Nanobody substitutions against a Streptomyces DUF6415 protein

The nanobody covered a largely helical surface of its target, a DUF6415 family natural product biosynthesis protein from Streptomyces. This surface was rich in alanine and other nonpolar residues, with charged side chains among them.

Target sequence: MARADGTNSTLPVDVTLISETVSTALESREGTPDRATCETWYRWLAGHLALLAPIAVEQAPRWRDPQRTLLVEATAASVTRALADGLPADRHAAYVYVQELARECRGLLGLVLDQPRDGQ

Starting nanobody: EVQLVESGGGLVQPGGSLTLSCAASGSISNMAVLAWYRQAPGKKRELVAGILGNVFTRYMDSVKGRFTISRDNAKNSVYLQMNSLRAEDTAVYYCAAIEIVGGRISRYWGQGTLVTVSS

Folding the sequences together gives this model.
Amino acid sequence: MARADGTNSTLPVDVTLISETVSTALESREGTPDRATCETWYRWLAGHLALLAPIAVEQAPRWRDPQRTLLVEATAASVTRALADGLPADRHAAYVYVQELARECRGLLGLVLDQPRDGQ
Amino acid sequence: EVQLVESGGGLVQPGGSLTLSCAASGSISNMAVLAWYRQAPGKKRELVAGILGNVFTRYMDSVKGRFTISRDNAKNSVYLQMNSLRAEDTAVYYCAAIEIVGGRISRYWGQGTLVTVSS
Repeated sequence: MARADGTNSTLPVDVTLISETVSTALESREGTPDRATCETWYRWLAGHLALLAPIAVEQAPRWRDPQRTLLVEATAASVTRALADGLPADRHAAYVYVQELARECRGLLGLVLDQPRDGQ
Repeated sequence: EVQLVESGGGLVQPGGSLTLSCAASGSISNMAVLAWYRQAPGKKRELVAGILGNVFTRYMDSVKGRFTISRDNAKNSVYLQMNSLRAEDTAVYYCAAIEIVGGRISRYWGQGTLVTVSS
């Protein structure tokens, strides 16, 4: 059944790009990437999170589901702290941080794509 | 380039209140995060409160219920209302803004304002 969206930008996110960023950051590796590489991934993830988190927060009340609301709020709090703190200076800490951001980004993408239905 | 200037710090007794203000030289309405940090002597700077995308506020646990972050986009200002102040709230408080445009992250910091909670 086709949905009447009304705009070409009703899905405000590039799912392929976000998924590729997440997959790159979470790929299994031998050793820790250099900090410059982690900085690049951080910049991509930060942009994705800054886009996704507000969308998820605005959607949450429409679900009328307390558990979903708690998850969205916890994720938004984590994203807020992550964007505010920036990337740790230590290479190993930076990589761990980027992996955590990637998992947050994956979770938020899933929440944003799972749109509430109008009364069904 | 956005400049941030904090004001409102000072000496206050335990249980007292202060309002910190942060004036921006340009628009804050599209910032990804607006935040207040604090740094006590010998300690790391820590996030006190933040506003994400105009829609979500986060507080550190020790200040929940006592502090309130707010913004006034028309005045390009961010505020921190601090109530029921305690000695452990003594710190230099910094305003921060994070802007993300076209994949570029810009972080703006104020110079800080000192809050001393003492008898």

All structures and binding outcomes here were computed predictions, with no affinity measurements behind them. Residues were numbered sequentially along each chain, without an antibody numbering scheme.

At the start, the binder's CDR2 loop lay against the target around Pro54 and Ala77, while CDR3 reached target Tyr42 and Ala46. Binder Val33 in CDR1 rested on target Leu83, and framework residues Tyr37 and Leu47 met target Ala84.

1. Arg58Val replaced a CDR2 arginine that lay against target Ala77 and Thr80, hydrogen-bonded to the Ala77 backbone and sat near target Arg81. Predicted binding was greatly improved, and the variant became the best design so far. Val58 packed against all three residues, binder Tyr59 gained a backbone hydrogen bond to target Arg81, and binder Leu52 shifted from target Ala76 to Thr80. Relief of repulsion between the arginines probably outweighed the lost hydrogen bond.

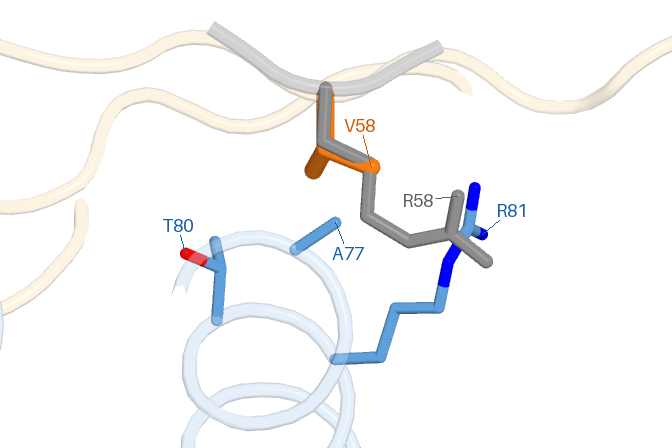
Arg58Val is shown with the old side chain in gray, the new one in orange, and target Ala77, Thr80 and Arg81 in blue. The close-ups each come from a single predicted structure, whose polar contacts are dashed; the description keeps to bonds found in a majority of the models.

2. Met31Phe in CDR1 and Gly53Ser in CDR2 changed residues without steady target contacts, while Val58Arg replaced the valine resting on target Ala77, Thr80 and Arg81. The variant was a far poorer predicted binder and could not be placed reliably on the target. Renewed charge repulsion was a plausible cause, although the other substitutions could have contributed.

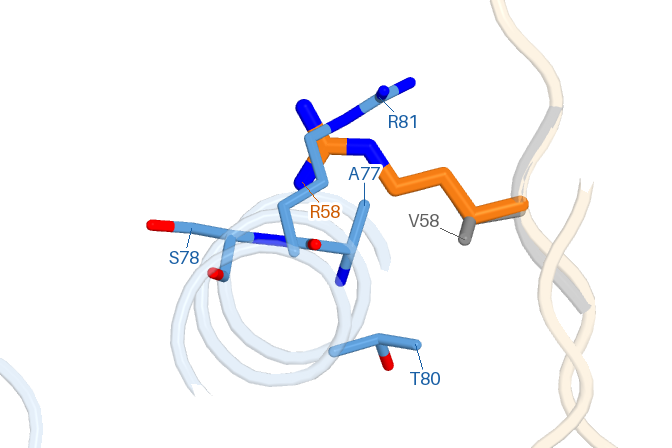
Val58Arg is overlaid on the earlier pose beside target Ala77, Ser78, Thr80 and Arg81.

3. Val58Ala shortened the side chain facing target Ala77, Thr80 and Arg81. Predicted binding was sharply reduced. The nanobody adopted a different pose, with Ala58 against target Ala50 and Leu51. Valine, which was retained, seemed to offer enough bulk to hold the original site without arginine's charge.

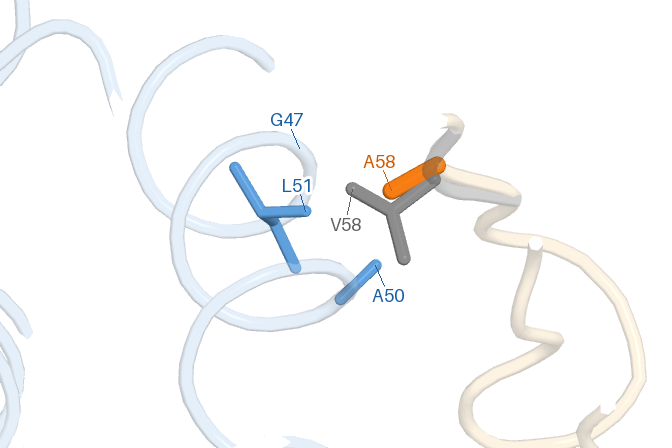
Val58Ala is shown near target Gly47, Ala50 and Leu51, with the old binder overlaid on the new pose.

4. This step combined Leu52Val, Phe56Ile and Arg107Lys. In CDR2, Leu52 had touched target Ala53, Pro54 and Thr80, and Phe56 had covered target Val57, Glu73, Ala76 and Ala77. In CDR3, Arg107 had hydrogen-bonded to the backbone of target Leu83 and Ala84. The combination was predicted to be very harmful, and no dependable pose emerged. Each replacement kept the broad chemistry but shortened the reach, which may have mattered at any of these sites.

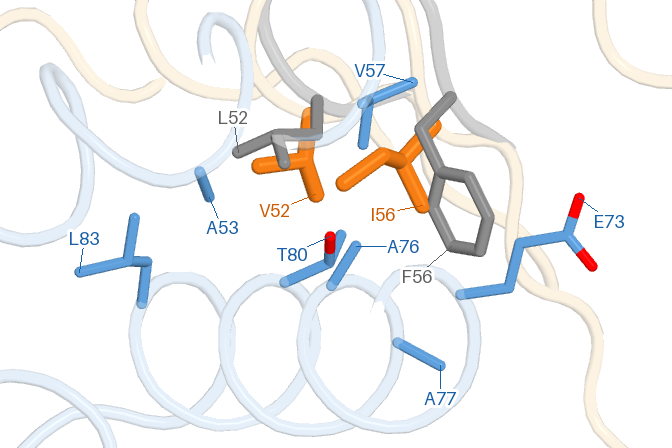
Phe56Ile and Leu52Val are overlaid on the earlier pose near target Ala53, Val57, Ala76 and Thr80.

5. Val58His was tried with the CDR3 substitutions Ile100Phe and Ser106Thr. Val58 had contacted target Ala77, Thr80 and Arg81, Ile100 had rested on target Ala46 and Leu83, and Ser106 had no regular partner. The variant was far inferior by the score, and its placement was uncertain. A ring at position 58 or 100 may have crowded the helices, but the effects were not separated.

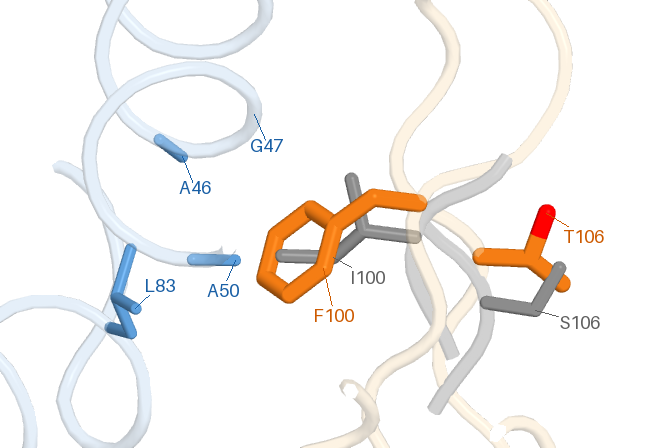
Ile100Phe and Ser106Thr are shown with target Ala46, Gly47, Ala50 and Leu83.

6. Ile98Trp enlarged a CDR3 residue that only grazed target Leu83 and Ala84. Predicted binding was greatly reduced, with no convincing pose. Despite the light contact, there was probably too little room for an indole ring.

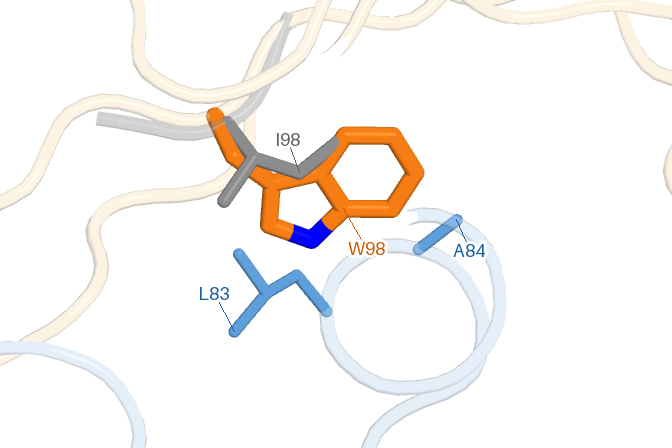
Ile98Trp is overlaid on the earlier pose beside target Leu83 and Ala84.

7. Ile98Val, Gly103Tyr and Ile105Leu were made together in CDR3. Ile98 had brushed target Leu83 and Ala84, Gly103 had just reached target Arg43, and Ile105 had lain against target Tyr42 and Arg43. The result was a better predicted binder, and all three were carried forward. Tyr103 packed against target Trp44, Gly47 and His48, Leu105 kept only Tyr42, and Val98 remained marginal. Binder Tyr37 gained hydrogen bonds to the backbone and side chain of target Asp85, while binder Val58 lost contact with target Arg81. The added aromatic packing offered a likely explanation, though no substitution was tested alone.

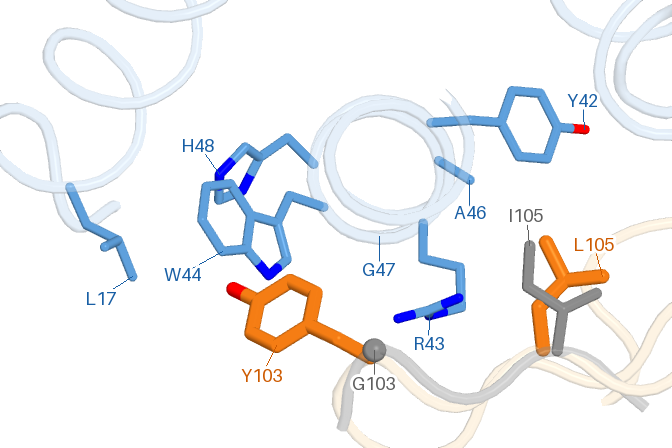
Gly103Tyr and Ile105Leu are shown with target Tyr42, Arg43, Trp44, Gly47 and His48.

8. Leu105Phe put a ring in place of the leucine touching target Tyr42. Predicted binding was reduced. Phe105 reached target Arg43 and Ala46 as well as Tyr42, but binder Arg107 lost its hydrogen bond to Tyr42. The broader packing apparently did not make up for disturbing that polar contact.

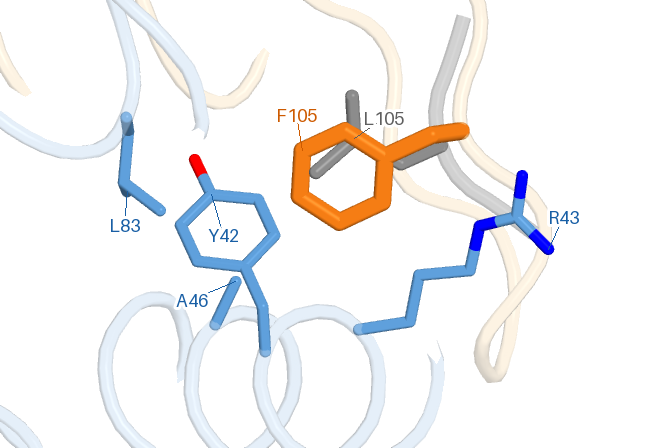
Leu105Phe is shown beside target Tyr42, Arg43, Ala46 and Leu83.

9. Leu52Asn introduced an amide where leucine had met target Ala53, Pro54 and Thr80. This was predicted to be highly harmful, and the complex could not be modelled with confidence. Asparagine is close to leucine in shape, so its polarity probably suited this mostly nonpolar patch poorly.

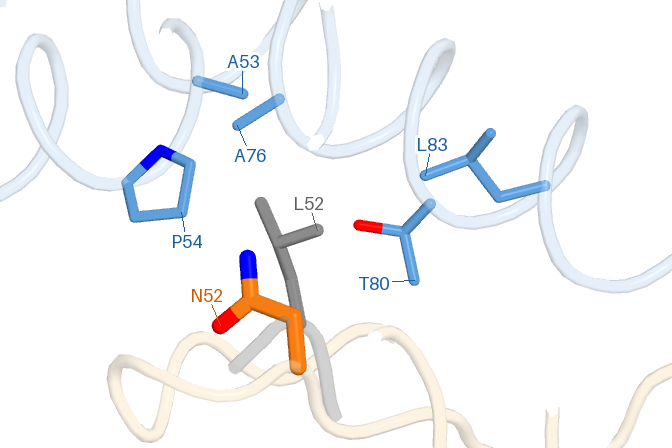
Leu52Asn is overlaid on the earlier pose near target Ala53, Pro54 and Thr80.

10. Arg107Thr replaced the arginine that hydrogen-bonded to target Tyr42 and the backbone of target Leu83 and Ala84. The variant was a much poorer predicted binder. Thr107 made no lasting target contact, presumably being too short to reach the carbonyls at the end of the helix.

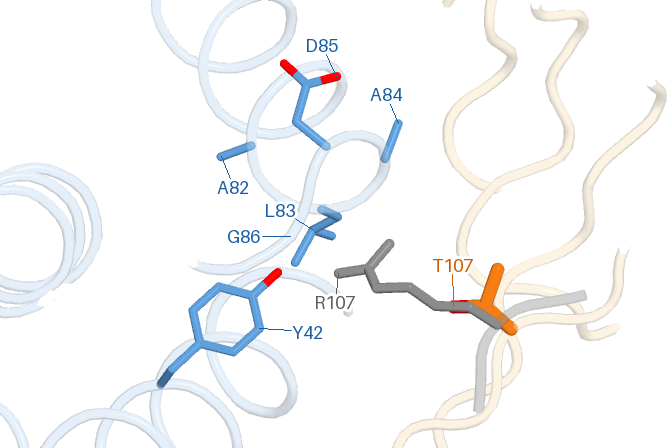
Arg107Thr is shown with target Tyr42, Leu83, Ala84 and Asp85.

11. Ile51Phe, Val55Ile and Phe56Ile were combined in CDR2. Ile51 had skimmed target Thr80, Val55 had sat on target Pro54, Val57 and Glu58, and Phe56 had spanned target Val57, Glu73, Ala76 and Ala77. By the score, the combination was far inferior. Phe51 and Ile55 had no steady contacts, and Ile56 met only target Pro54 and Val57. Binder Leu52 exchanged target Pro54 and Thr80 for Val79, and binder Leu105 picked up target Arg43. The loop seemed to have lost its fit, though no single substitution could be blamed.

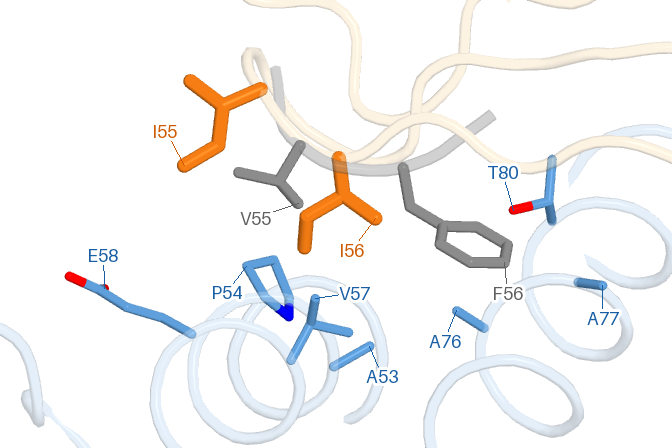
Phe56Ile and Val55Ile are shown with target Pro54, Val57, Glu58, Ala76 and Ala77.

12. Leu52Tyr enlarged the side chain lying against target Ala53, Pro54 and Thr80. Predicted binding was strongly reduced, and no trustworthy pose was found. Together with the asparagine result, this suggested a site that needed both moderate size and nonpolar character.

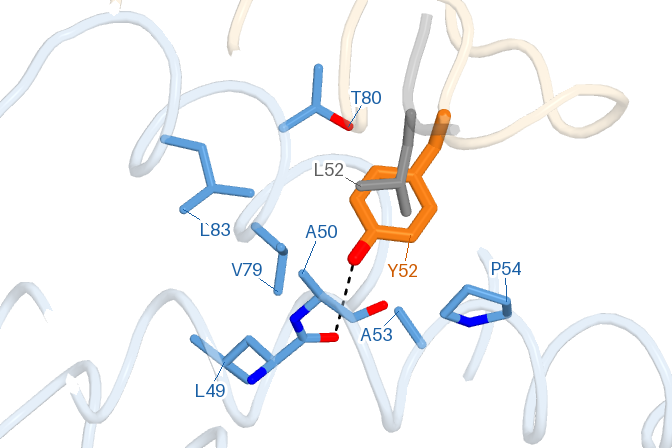
Leu52Tyr is shown among target Ala50, Ala53, Pro54, Val79 and Thr80.

13. Ile51Ser placed a small polar residue where isoleucine had only brushed target Thr80. Predicted binding was essentially unchanged, and the best design so far kept Ile51. Serine made the same faint contact, suggesting that this side chain contributed little to the interface.

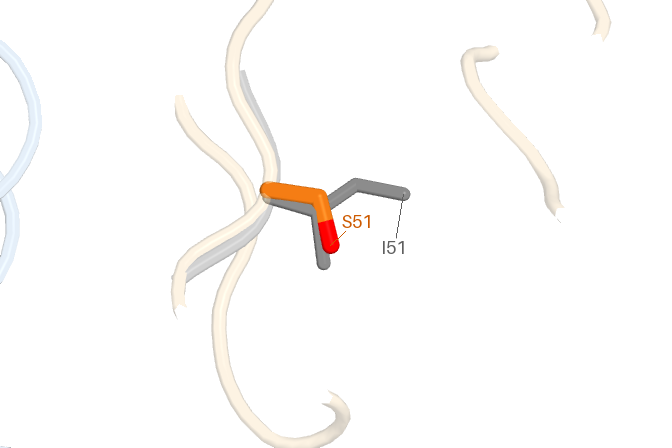
Ile51Ser is shown with no target residue close enough to draw.

14. Ile51Pro changed the same residue, with its glancing contact to target Thr80. The variant was a far poorer predicted binder and lacked a reliable pose. Target contacts did not explain this. Since serine was tolerated, proline may have distorted the backbone leading into CDR2.

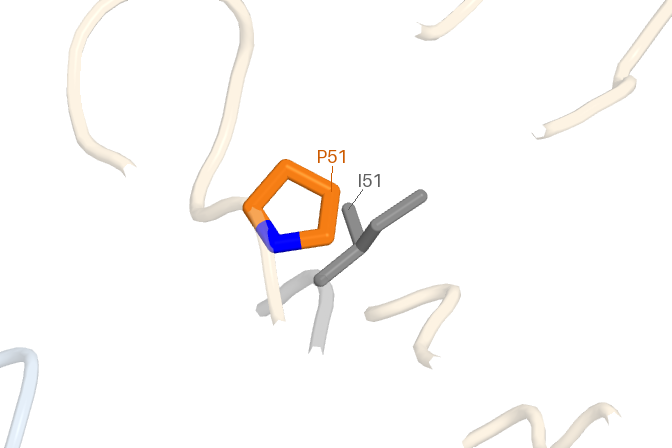
Ile51Pro is shown without target residues, none being near enough.

15. Arg107Ile put a nonpolar side chain where arginine had bonded to target Tyr42 and the backbone of target Leu83 and Ala84. The substitution was predicted to be very harmful, leaving the binder's position unresolved. Like threonine, isoleucine probably fell short, and its side chain could not donate hydrogen bonds.

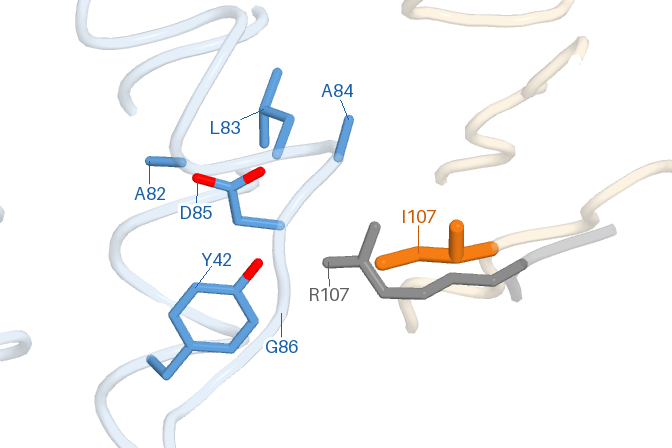
Arg107Ile is shown near target Tyr42, Leu83, Ala84 and Asp85.

16. Gly53Ser was combined with Gly102Asp and Tyr103Gly. Gly53 had no steady partner, Gly102 in CDR3 had grazed target Gly47, and Tyr103 had covered target Trp44, Gly47 and His48. The variant was inferior by the score. Ser53 lightly touched target Pro54, Asp102 made no consistent contact, and Gly103 just reached target Arg43. Loss of the tyrosine's packing was a likely reason, consistent with step 7, but again it was not isolated.

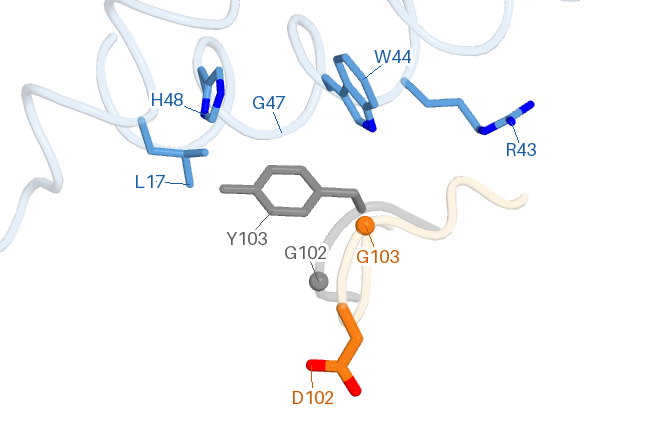
Tyr103Gly and Gly102Asp are shown with target Arg43, Trp44, Gly47 and His48.

The best design overall came from step 7 and carried Arg58Val, Ile98Val, Gly103Tyr and Ile105Leu. It was a far better predicted binder than the start, with a confidently modelled interface.

Final nanobody: EVQLVESGGGLVQPGGSLTLSCAASGSISNMAVLAWYRQAPGKKRELVAGILGNVFTVYMDSVKGRFTISRDNAKNSVYLQMNSLRAEDTAVYYCAAVEIVGYRLSRYWGQGTLVTVSS

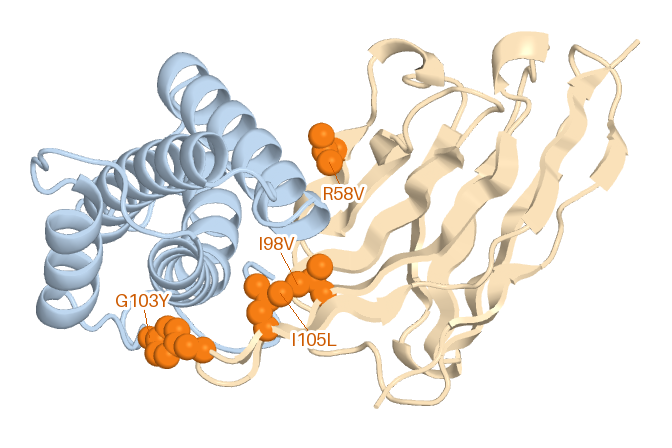
The final complex is shown with the target in pale blue, the binder in pale orange, and side chains that differ from the start as orange spheres.

For this target, the predictions favored a closely fitted nonpolar CDR2, with leucine at 52 against target Ala53, Pro54 and Thr80, and valine at 58 against target Ala77 and Thr80. Binder Val55, Phe56 and Ile100 extended the nonpolar contact, though they were changed only in combinations. In CDR3, the predictions favored a long hydrogen-bond donor, Arg107, reaching the backbone of target Leu83 and Ala84, along with leucine over phenylalanine at 105 and probably tyrosine at 103. Framework Tyr37 added hydrogen bonds to target Ala84 and Asp85 but was never varied.

The changes to avoid, by these predictions, were a positive charge or a very small side chain at binder position 58, a polar or bulky one at 52, a short one at 107, tryptophan at 98 and proline at 51.